Researcher: How does a small protein grip a surface where exposed strand edges need hydrogen-bond partners and nonpolar patches lie among arginines? That is the problem at this site on a THUMP domain-containing protein from a Desulfurococcaceae archaeon.

The target sequence, possibly a single domain, is MRCFGEQYPGKALLYTYIATTRYSKEERASLEIGDAIYPYDPRVEVLIPDIKGVVVVKSCLEPHLIEAVLGVQTLSAVEYISYVAGCRDVVEQSRELAQHLANTIRGYLEAEGLCIGRVRAPRTGALGREFVNSLLRELRRSLVTDCSYILSLEVFGRLVCYGPVIYLSKRVE

The starting 77-residue minibinder is MRKYRQKELTLDEVLEVLKRQFEKLGNEKRAEIYKEKVRRLVAEEDSDEDVPYVVFDEDGFLVSVIYGAGSILIERN

Modelled complex:
Amino acid sequence: MRCFGEQYPGKALLYTYIATTRYSKEERASLEIGDAIYPYDPRVEVLIPDIKGVVVVKSCLEPHLIEAVLGVQTLSAVEYISYVAGCRDVVEQSRELAQHLANTIRGYLEAEGLCIGRVRAPRTGALGREFVNSLLRELRRSLVTDCSYILSLEVFGRLVCYGPVIYLSKRVE
Amino acid sequence: MRKYRQKELTLDEVLEVLKRQFEKLGNEKRAEIYKEKVRRLVAEEDSDEDVPYVVFDEDGFLVSVIYGAGSILIERN
Repeated sequence: MRCFGEQYPGKALLYTYIATTRYSKEERASLEIGDAIYPYDPRVEVLIPDIKGVVVVKSCLEPHLIEAVLGVQTLSAVEYISYVAGCRDVVEQSRELAQHLANTIRGYLEAEGLCIGRVRAPRTGALGREFVNSLLRELRRSLVTDCSYILSLEVFGRLVCYGPVIYLSKRVE
Repeated sequence: MRKYRQKELTLDEVLEVLKRQFEKLGNEKRAEIYKEKVRRLVAEEDSDEDVPYVVFDEDGFLVSVIYGAGSILIERN
């Protein structure tokens, strides 16, 4: 049974999405996203963390369903939304960890047919720029060409999250 | 089936693509805004990176430029 229009057993099967909002539009974006999802998941959670331009969405709807639900919407306050396929807490910034994380993400890129299309990494974050650059250089060594989706790489403090972009902003006539 | 295409372009090639795609939309001001953003990205991330990575959508529109640890999403409007 799909979760839309029905109760689900809990939060154990929740999917996480990260929305990047237009400047200072976090509250508007949260309302737009919540309203779009609510008919299909009335327990959707839309959180505004203390991070500029970011809204976190938790829903029982899996990524392809979220893509379909949002794909018929114009979310005026949203630049893009990505599914969080995985995150790694980087407790040490070694070349070995950068290589290991790169191998994990590359395996995901290849399996899902993704191109790297977005990097969010603050210049003054807990992860040094050199570590992030090393990670991306390792990821780019074998990249080619045709993709079903673009991947977003999102750095939050020491947390590196990655996954496909499932919503890109649409032009308003 | 494939929605995007990724490739490497030199900075000059990226700037030319931005010029041409926004000329087609009649929005040369938007082209100059994105060209300046890309120049700044490459300058601020100026390390030993080789060339930008770019992503085109299925219509051939440049939607993303990646260099170093930074990126720019490009909107039609």

Modeller: Every structure and binding effect discussed here is a computational prediction, not a measurement. Initially, the binder's first strand pairs with the backbone of target Thr145 and Cys147, its fourth strand meets target Arg118 and Val119, and its acidic loop residues reach target arginines. All substitutions are in the binder, and each round is compared with the running best, initially the starting design.

Researcher: What do R2K, V55I and L73F do in round one?

Modeller: Predicted binding is essentially unchanged, so the starting design stays. On the fourth strand, Phe73 keeps leucine's contacts with target Tyr80 and Arg118 and also reaches Ile150 and Leu168. Ile55, on the second, adds target Cys115. But Lys2 loses arginine's hydrogen bond to target Ser148, and hydrogen bonds from binder Gln6 and Ser71 disappear. Gains and losses may cancel.

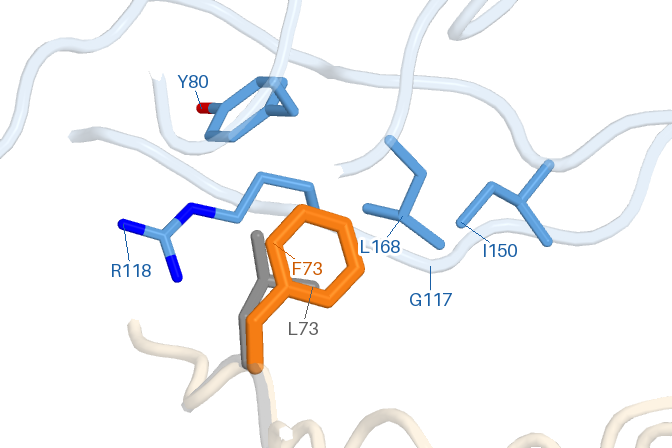
L73F, with the old side chain gray, the new one orange, and target residues including Tyr80, Arg118, Ile150 and Leu168 blue. Throughout, dashed lines are the polar contacts of just the one model drawn; the text goes by what most predictions agree on, which may be fewer bonds.

Researcher: Round two brings Q6L, Y53E and A69Y. What happens?

Modeller: They are predicted to weaken binding greatly, and no reliable pose emerges. Leucine cannot make Gln6's side-chain hydrogen bond to target Ile116, glutamate removes the ring lying against target Arg140 and Leu143, and tyrosine may crowd target Val132, which Ala69 touches. Any of these could be responsible.

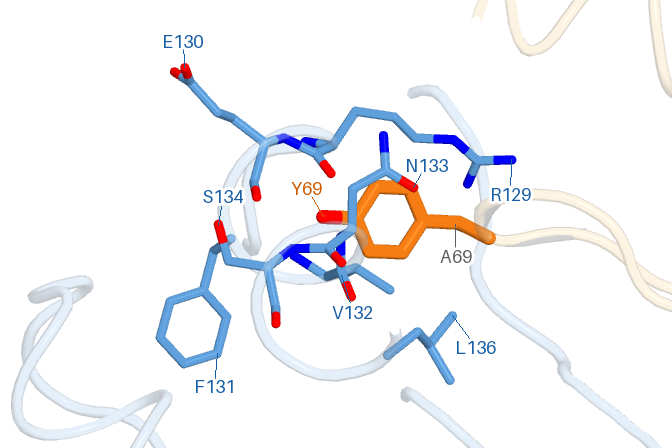
A69Y laid onto the earlier pose, near target Val132, Asn133 and Leu136.

Researcher: And Y4L, Y53E and I66N in round three?

Modeller: Again the prediction is far weaker binding, with no trustworthy placement. In the starting design, Tyr4 covers target Ser148 through Ile150 plus Leu168, while Ile66 rests against target Gly117. With Tyr53 also replaced, the likely cost is nonpolar coverage across the binder's sheet.

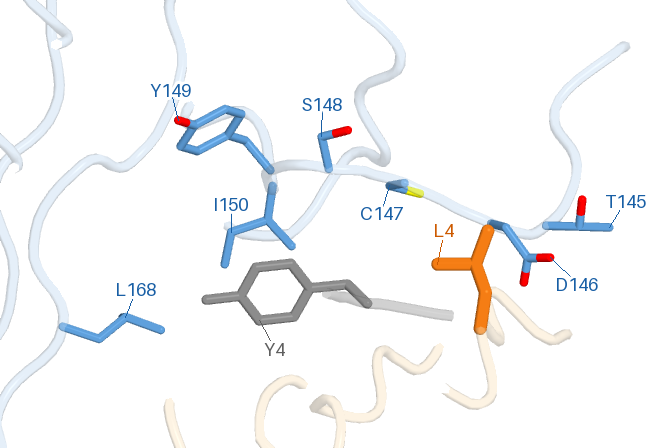
Y4L laid onto the earlier pose, beside target Tyr149, Ile150 and Leu168.

Researcher: How does round four go, with R2K, R20K and L73F?

Modeller: Binding is predicted to stay about level, so nothing is kept. Phe73 again reaches target Leu168, but Lys2 lacks the bond to target Ser148, and binder Ser71 loses its hydrogen bonds to target Arg118. Position 20, in the first helix, has no lasting target contact with either side chain.

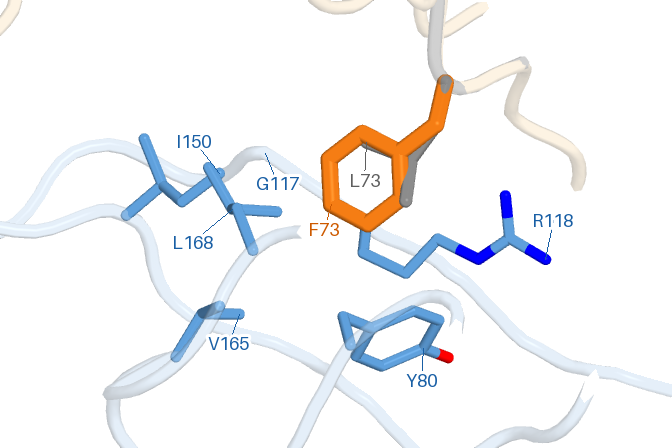
L73F with target Tyr80, Arg118, Ile150 and Leu168.

Researcher: Round five tries Q6E, G68A and N77R.

Modeller: A large weakening is predicted, and the arrangement of the complex becomes uncertain. Glutamate cannot donate Gln6's hydrogen bond to the target backbone. Loop residue Gly68 bonds through its backbone to target Arg140 and may need a shape that alanine disfavors. Arg77 could repel target Arg171, which asparagine touches. These remain possibilities.

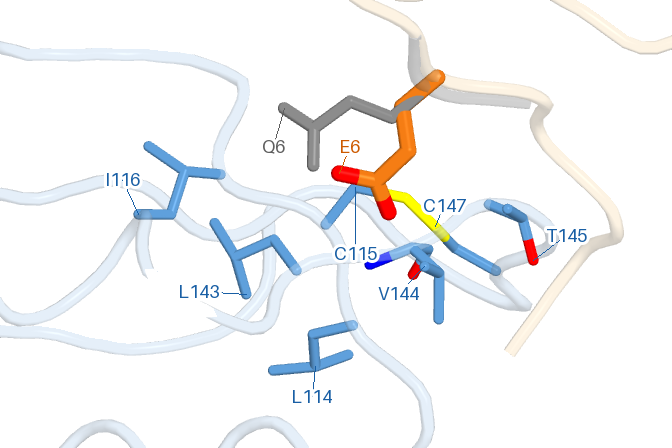
Q6E laid onto the earlier pose, near target Cys115, Ile116 and Thr145.

Researcher: What about Y4L, I72M and L73I in round six?

Modeller: These are predicted to weaken binding, though a pose survives. Leu4 keeps the backbone pairing with target Cys147 but no longer reaches Leu168. Ile73 loses target Tyr80 and only grazes Arg118, while position 72 remains marginal. Binder Lys3 also loses its salt bridge to target Glu67. New salt bridges from binder Asp50 apparently cannot make up for these losses.

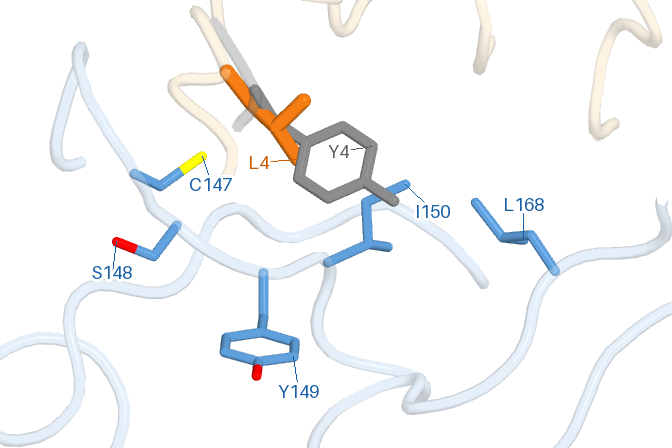
Y4L beside target Cys147, Tyr149, Ile150 and Leu168.

Researcher: Round seven has R2P, Q6N and Y67F. What is the result?

Modeller: Much weaker predicted binding, without a dependable pose. Proline removes Arg2's hydrogen bond to target Ser148 and constrains the backbone just before the paired strand. Asparagine may be too short to reach target Ile116 as Gln6 does. Tyr67 only brushes target Arg140, so its hydroxyl is a less obvious loss.

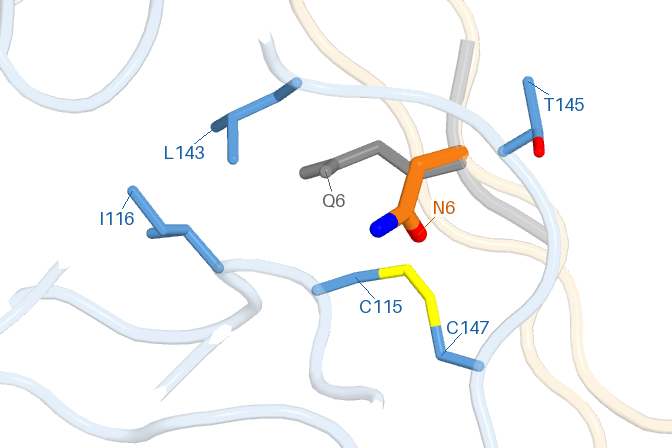
Q6N laid onto the earlier pose, near target Cys115, Ile116 and Thr145.

Researcher: And R2K, I66M and L73F in round eight?

Modeller: This set is predicted to strengthen binding, and it becomes the running best. On the third strand, Met66 touches target Ile116 as well as Gly117, while Phe73 extends to target Ile150 and Leu168. Binder Asp50 takes over the salt bridges to target Arg137 and Arg140. Flexible methionine may suit the shallow surface over the glycine. It distinguishes this round from the earlier ones containing R2K and L73F, although it never appears alone.

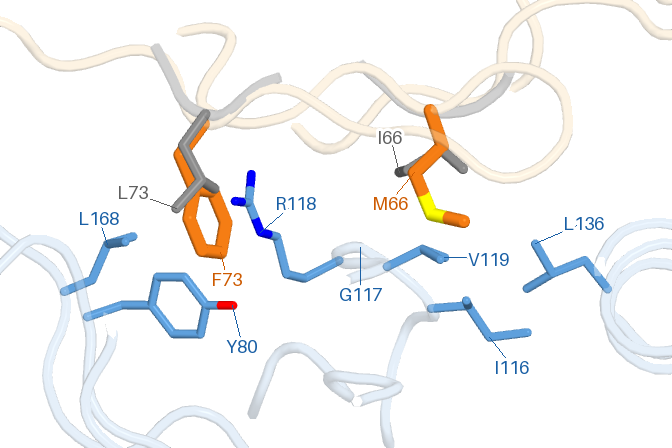
L73F and I66M with target Tyr80, Ile116, Gly117, Arg118 and Leu168.

Researcher: From that design, what do R5K, V55I and E75P do in round nine?

Modeller: They are predicted to weaken binding and are set aside. Lys5 preserves the salt bridge to target Asp146, and Ile55 adds target Cys115. Pro75 gives up glutamate's salt bridge to target Arg22 and scarcely meets Ser169, while binder Asp50 loses target Arg137. The lost charge pairs might matter, but no single substitution can be blamed.

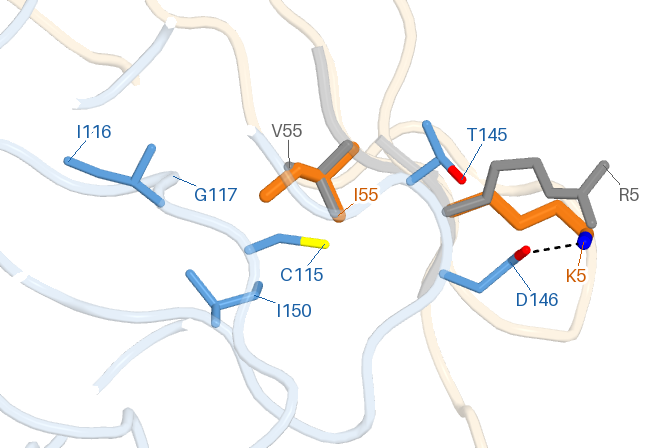
V55I and R5K with target Cys115, Asp146 and Ile150.

Researcher: Round ten introduces E45N, P52L and I72F.

Modeller: Predicted binding strengthens, and all three enter the running best. The contacts do not explain why. Asn45 gives up salt bridges to target Arg123 and Arg129, position 52 stays out of steady contact, and Phe72, like isoleucine, only skims target Arg118. Binder Gln6 gains target Leu143, but Asp50's bridges vanish. An effect on the binder's own fold is conceivable.

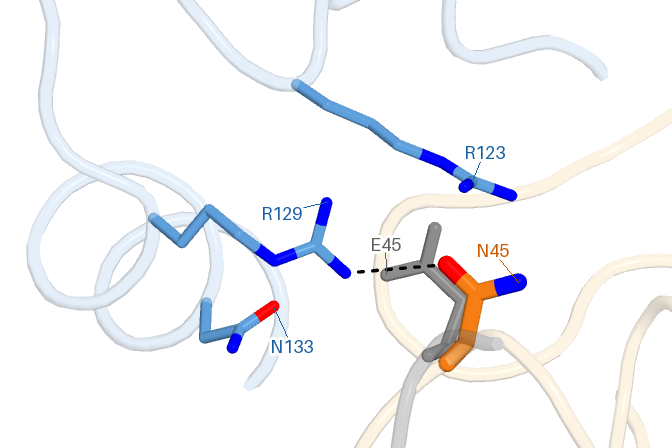
E45N near target Arg123, Arg129 and Asn133.

Researcher: What follows from K2S, E44A and Y53D in round eleven?

Modeller: Binding is predicted to weaken sharply, with no credible pose. Serine shortens the side chain lying along target Asp146 and Cys147, and alanine removes Glu44's salt bridge to target Arg123. Aspartate replaces the ring against target Arg140 and Leu143. Every acidic replacement of Tyr53 so far accompanies a lost pose, suggesting that opposite charge cannot replace the ring, though other substitutions always come with it.

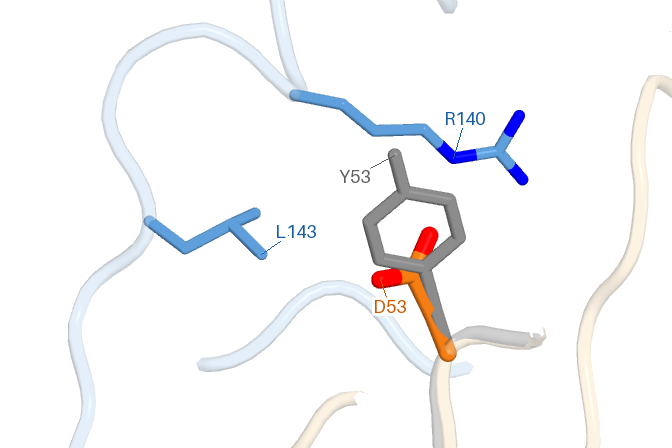
Y53D laid onto the earlier pose, beside target Arg140 and Leu143.

Researcher: And K2Q, Q6M and L25V in round twelve?

Modeller: They make little difference to predicted binding and are not carried forward. Gln2 hydrogen-bonds to the backbone of target Cys147, and Val25 loses a faint contact with target Arg171. Met6 keeps the backbone pairing with target Thr145 and trades the hydrogen bond to Ile116 for nonpolar contact. That bond therefore looks dispensable, and a long, uncharged side chain may be what matters.

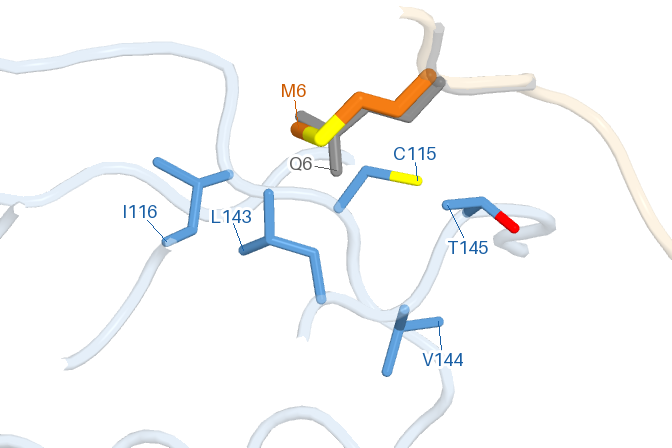
Q6M with target Cys115, Ile116, Leu143 and Thr145.

Researcher: How do N45G, G68I and E75N fare in round thirteen?

Modeller: The prediction is weaker binding, so the running best stands. Ile68 keeps the backbone bond to target Arg140 and adds contact with Asn133, but its branched side chain may strain the loop. Asn75 loses the salt bridge to target Arg22, binder Ser64 loses its packing against target Gly117, and position 45 stays peripheral.

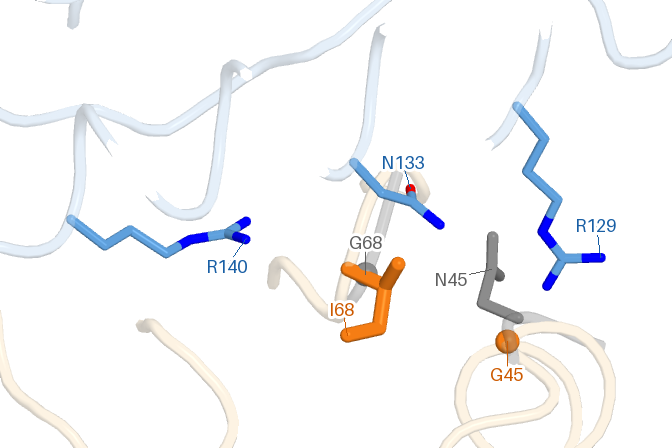
G68I and N45G with target Arg129, Asn133 and Arg140.

Researcher: Round fourteen combines E8N, V55I and E75P.

Modeller: Together they are predicted to strengthen binding, giving a new running best. Ile55 again adds target Cys115 to Ile150. Pro75 loses the bridge to target Arg22 but now lies against Arg171 and Val172, and binder Arg76 and Asn77 pair with the backbone of target Lys170. Position 8 has no persistent contact before or after. Proline may steady the tail, yet V55I and E75P also appear in round nine, so any benefit seems to depend on the rest of the sequence.

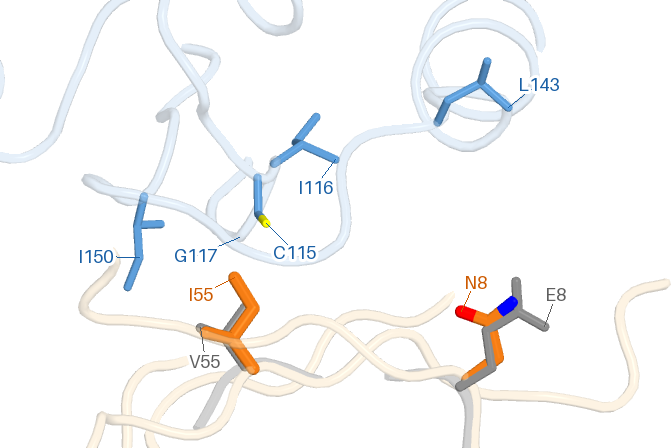
V55I and E8N, with target Cys115, Leu143 and Ile150 drawn.

Researcher: What about R5E, G68E and G70A in round fifteen?

Modeller: They are predicted to weaken binding severely, and the binder shifts position. None of the new residues holds a target contact. Glu5 replaces a salt bridge to target Asp146 with likely repulsion, Glu68 loses the backbone bond to target Arg140, and Ala70 loses glycine's slight contact with target Val119. Replacing both glycines may also distort the turn into the fourth strand.

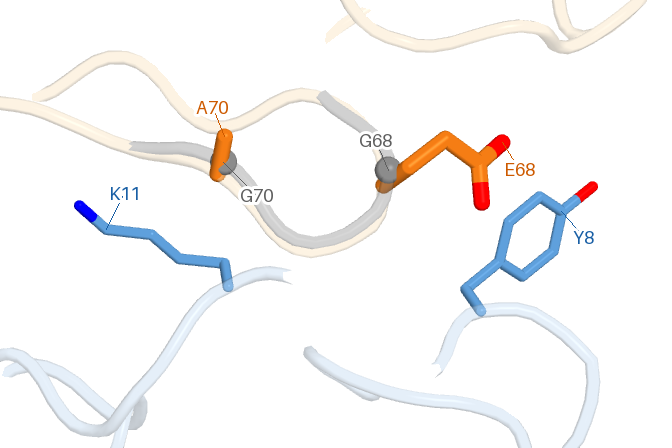
G68E and G70A, with the old binder laid onto the new pose and target Tyr8 and Lys11 drawn.

Researcher: And Y4G, D48S and R76I in round sixteen?

Modeller: Predicted binding weakens greatly, and no pose can be trusted. Glycine strips away the ring covering target Ser148 through Ile150 and may loosen the strand. Serine removes Asp48's salt bridge to target Arg137, and isoleucine could disturb Arg76's backbone pairing with target Lys170. Their shares cannot be separated.

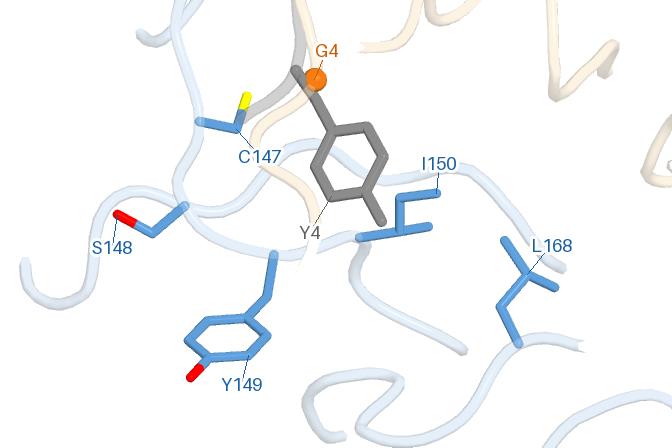
Y4G laid onto the earlier pose, beside target Cys147, Tyr149 and Ile150.

Researcher: Which design is best overall?

Modeller: The one from round fourteen, carrying R2K, E8N, E45N, P52L, V55I, I66M, I72F, L73F and E75P. It is predicted to bind far more strongly than the start, with a confidently modelled interface.

Its sequence is MKKYRQKNLTLDEVLEVLKRQFEKLGNEKRAEIYKEKVRRLVAENDSDEDVLYVIFDEDGFLVSVMYGAGSFFIPRN

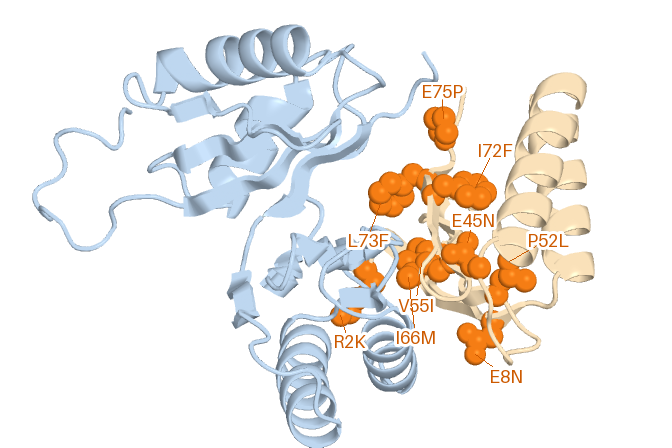
The whole final complex, with the target pale blue, the binder pale orange, and side chains that differ from the start as orange spheres.

Researcher: What does this target want from a binder?

Modeller: The predictions favor backbone pairing with target Thr145, Cys147 and Lys170, with nonpolar side chains covering the surface between. On the binder, that means tyrosine at 4 over target Ile150, isoleucine at 55 by target Cys115, methionine at 66 along target Ile116 to Val119, and phenylalanine at 73 against target Tyr80 and Leu168. Position 53 appears to suit a ring against target Arg140, and position 6 glutamine or methionine. Binder Ser71 supplies hydrogen bonds to target Arg118 and Val119, and proline at 75 fits in this sequence context.

Around the rim, they favor binder Lys3, Arg5 and Asp48 facing target Glu67, Asp146 and Arg137, though extra salt bridges do not reliably help. They disfavor shrinking binder Tyr4, putting acids at 5 or 53, and replacing binder Gly68. Because the substitutions come in groups, these preferences for individual positions remain inferences.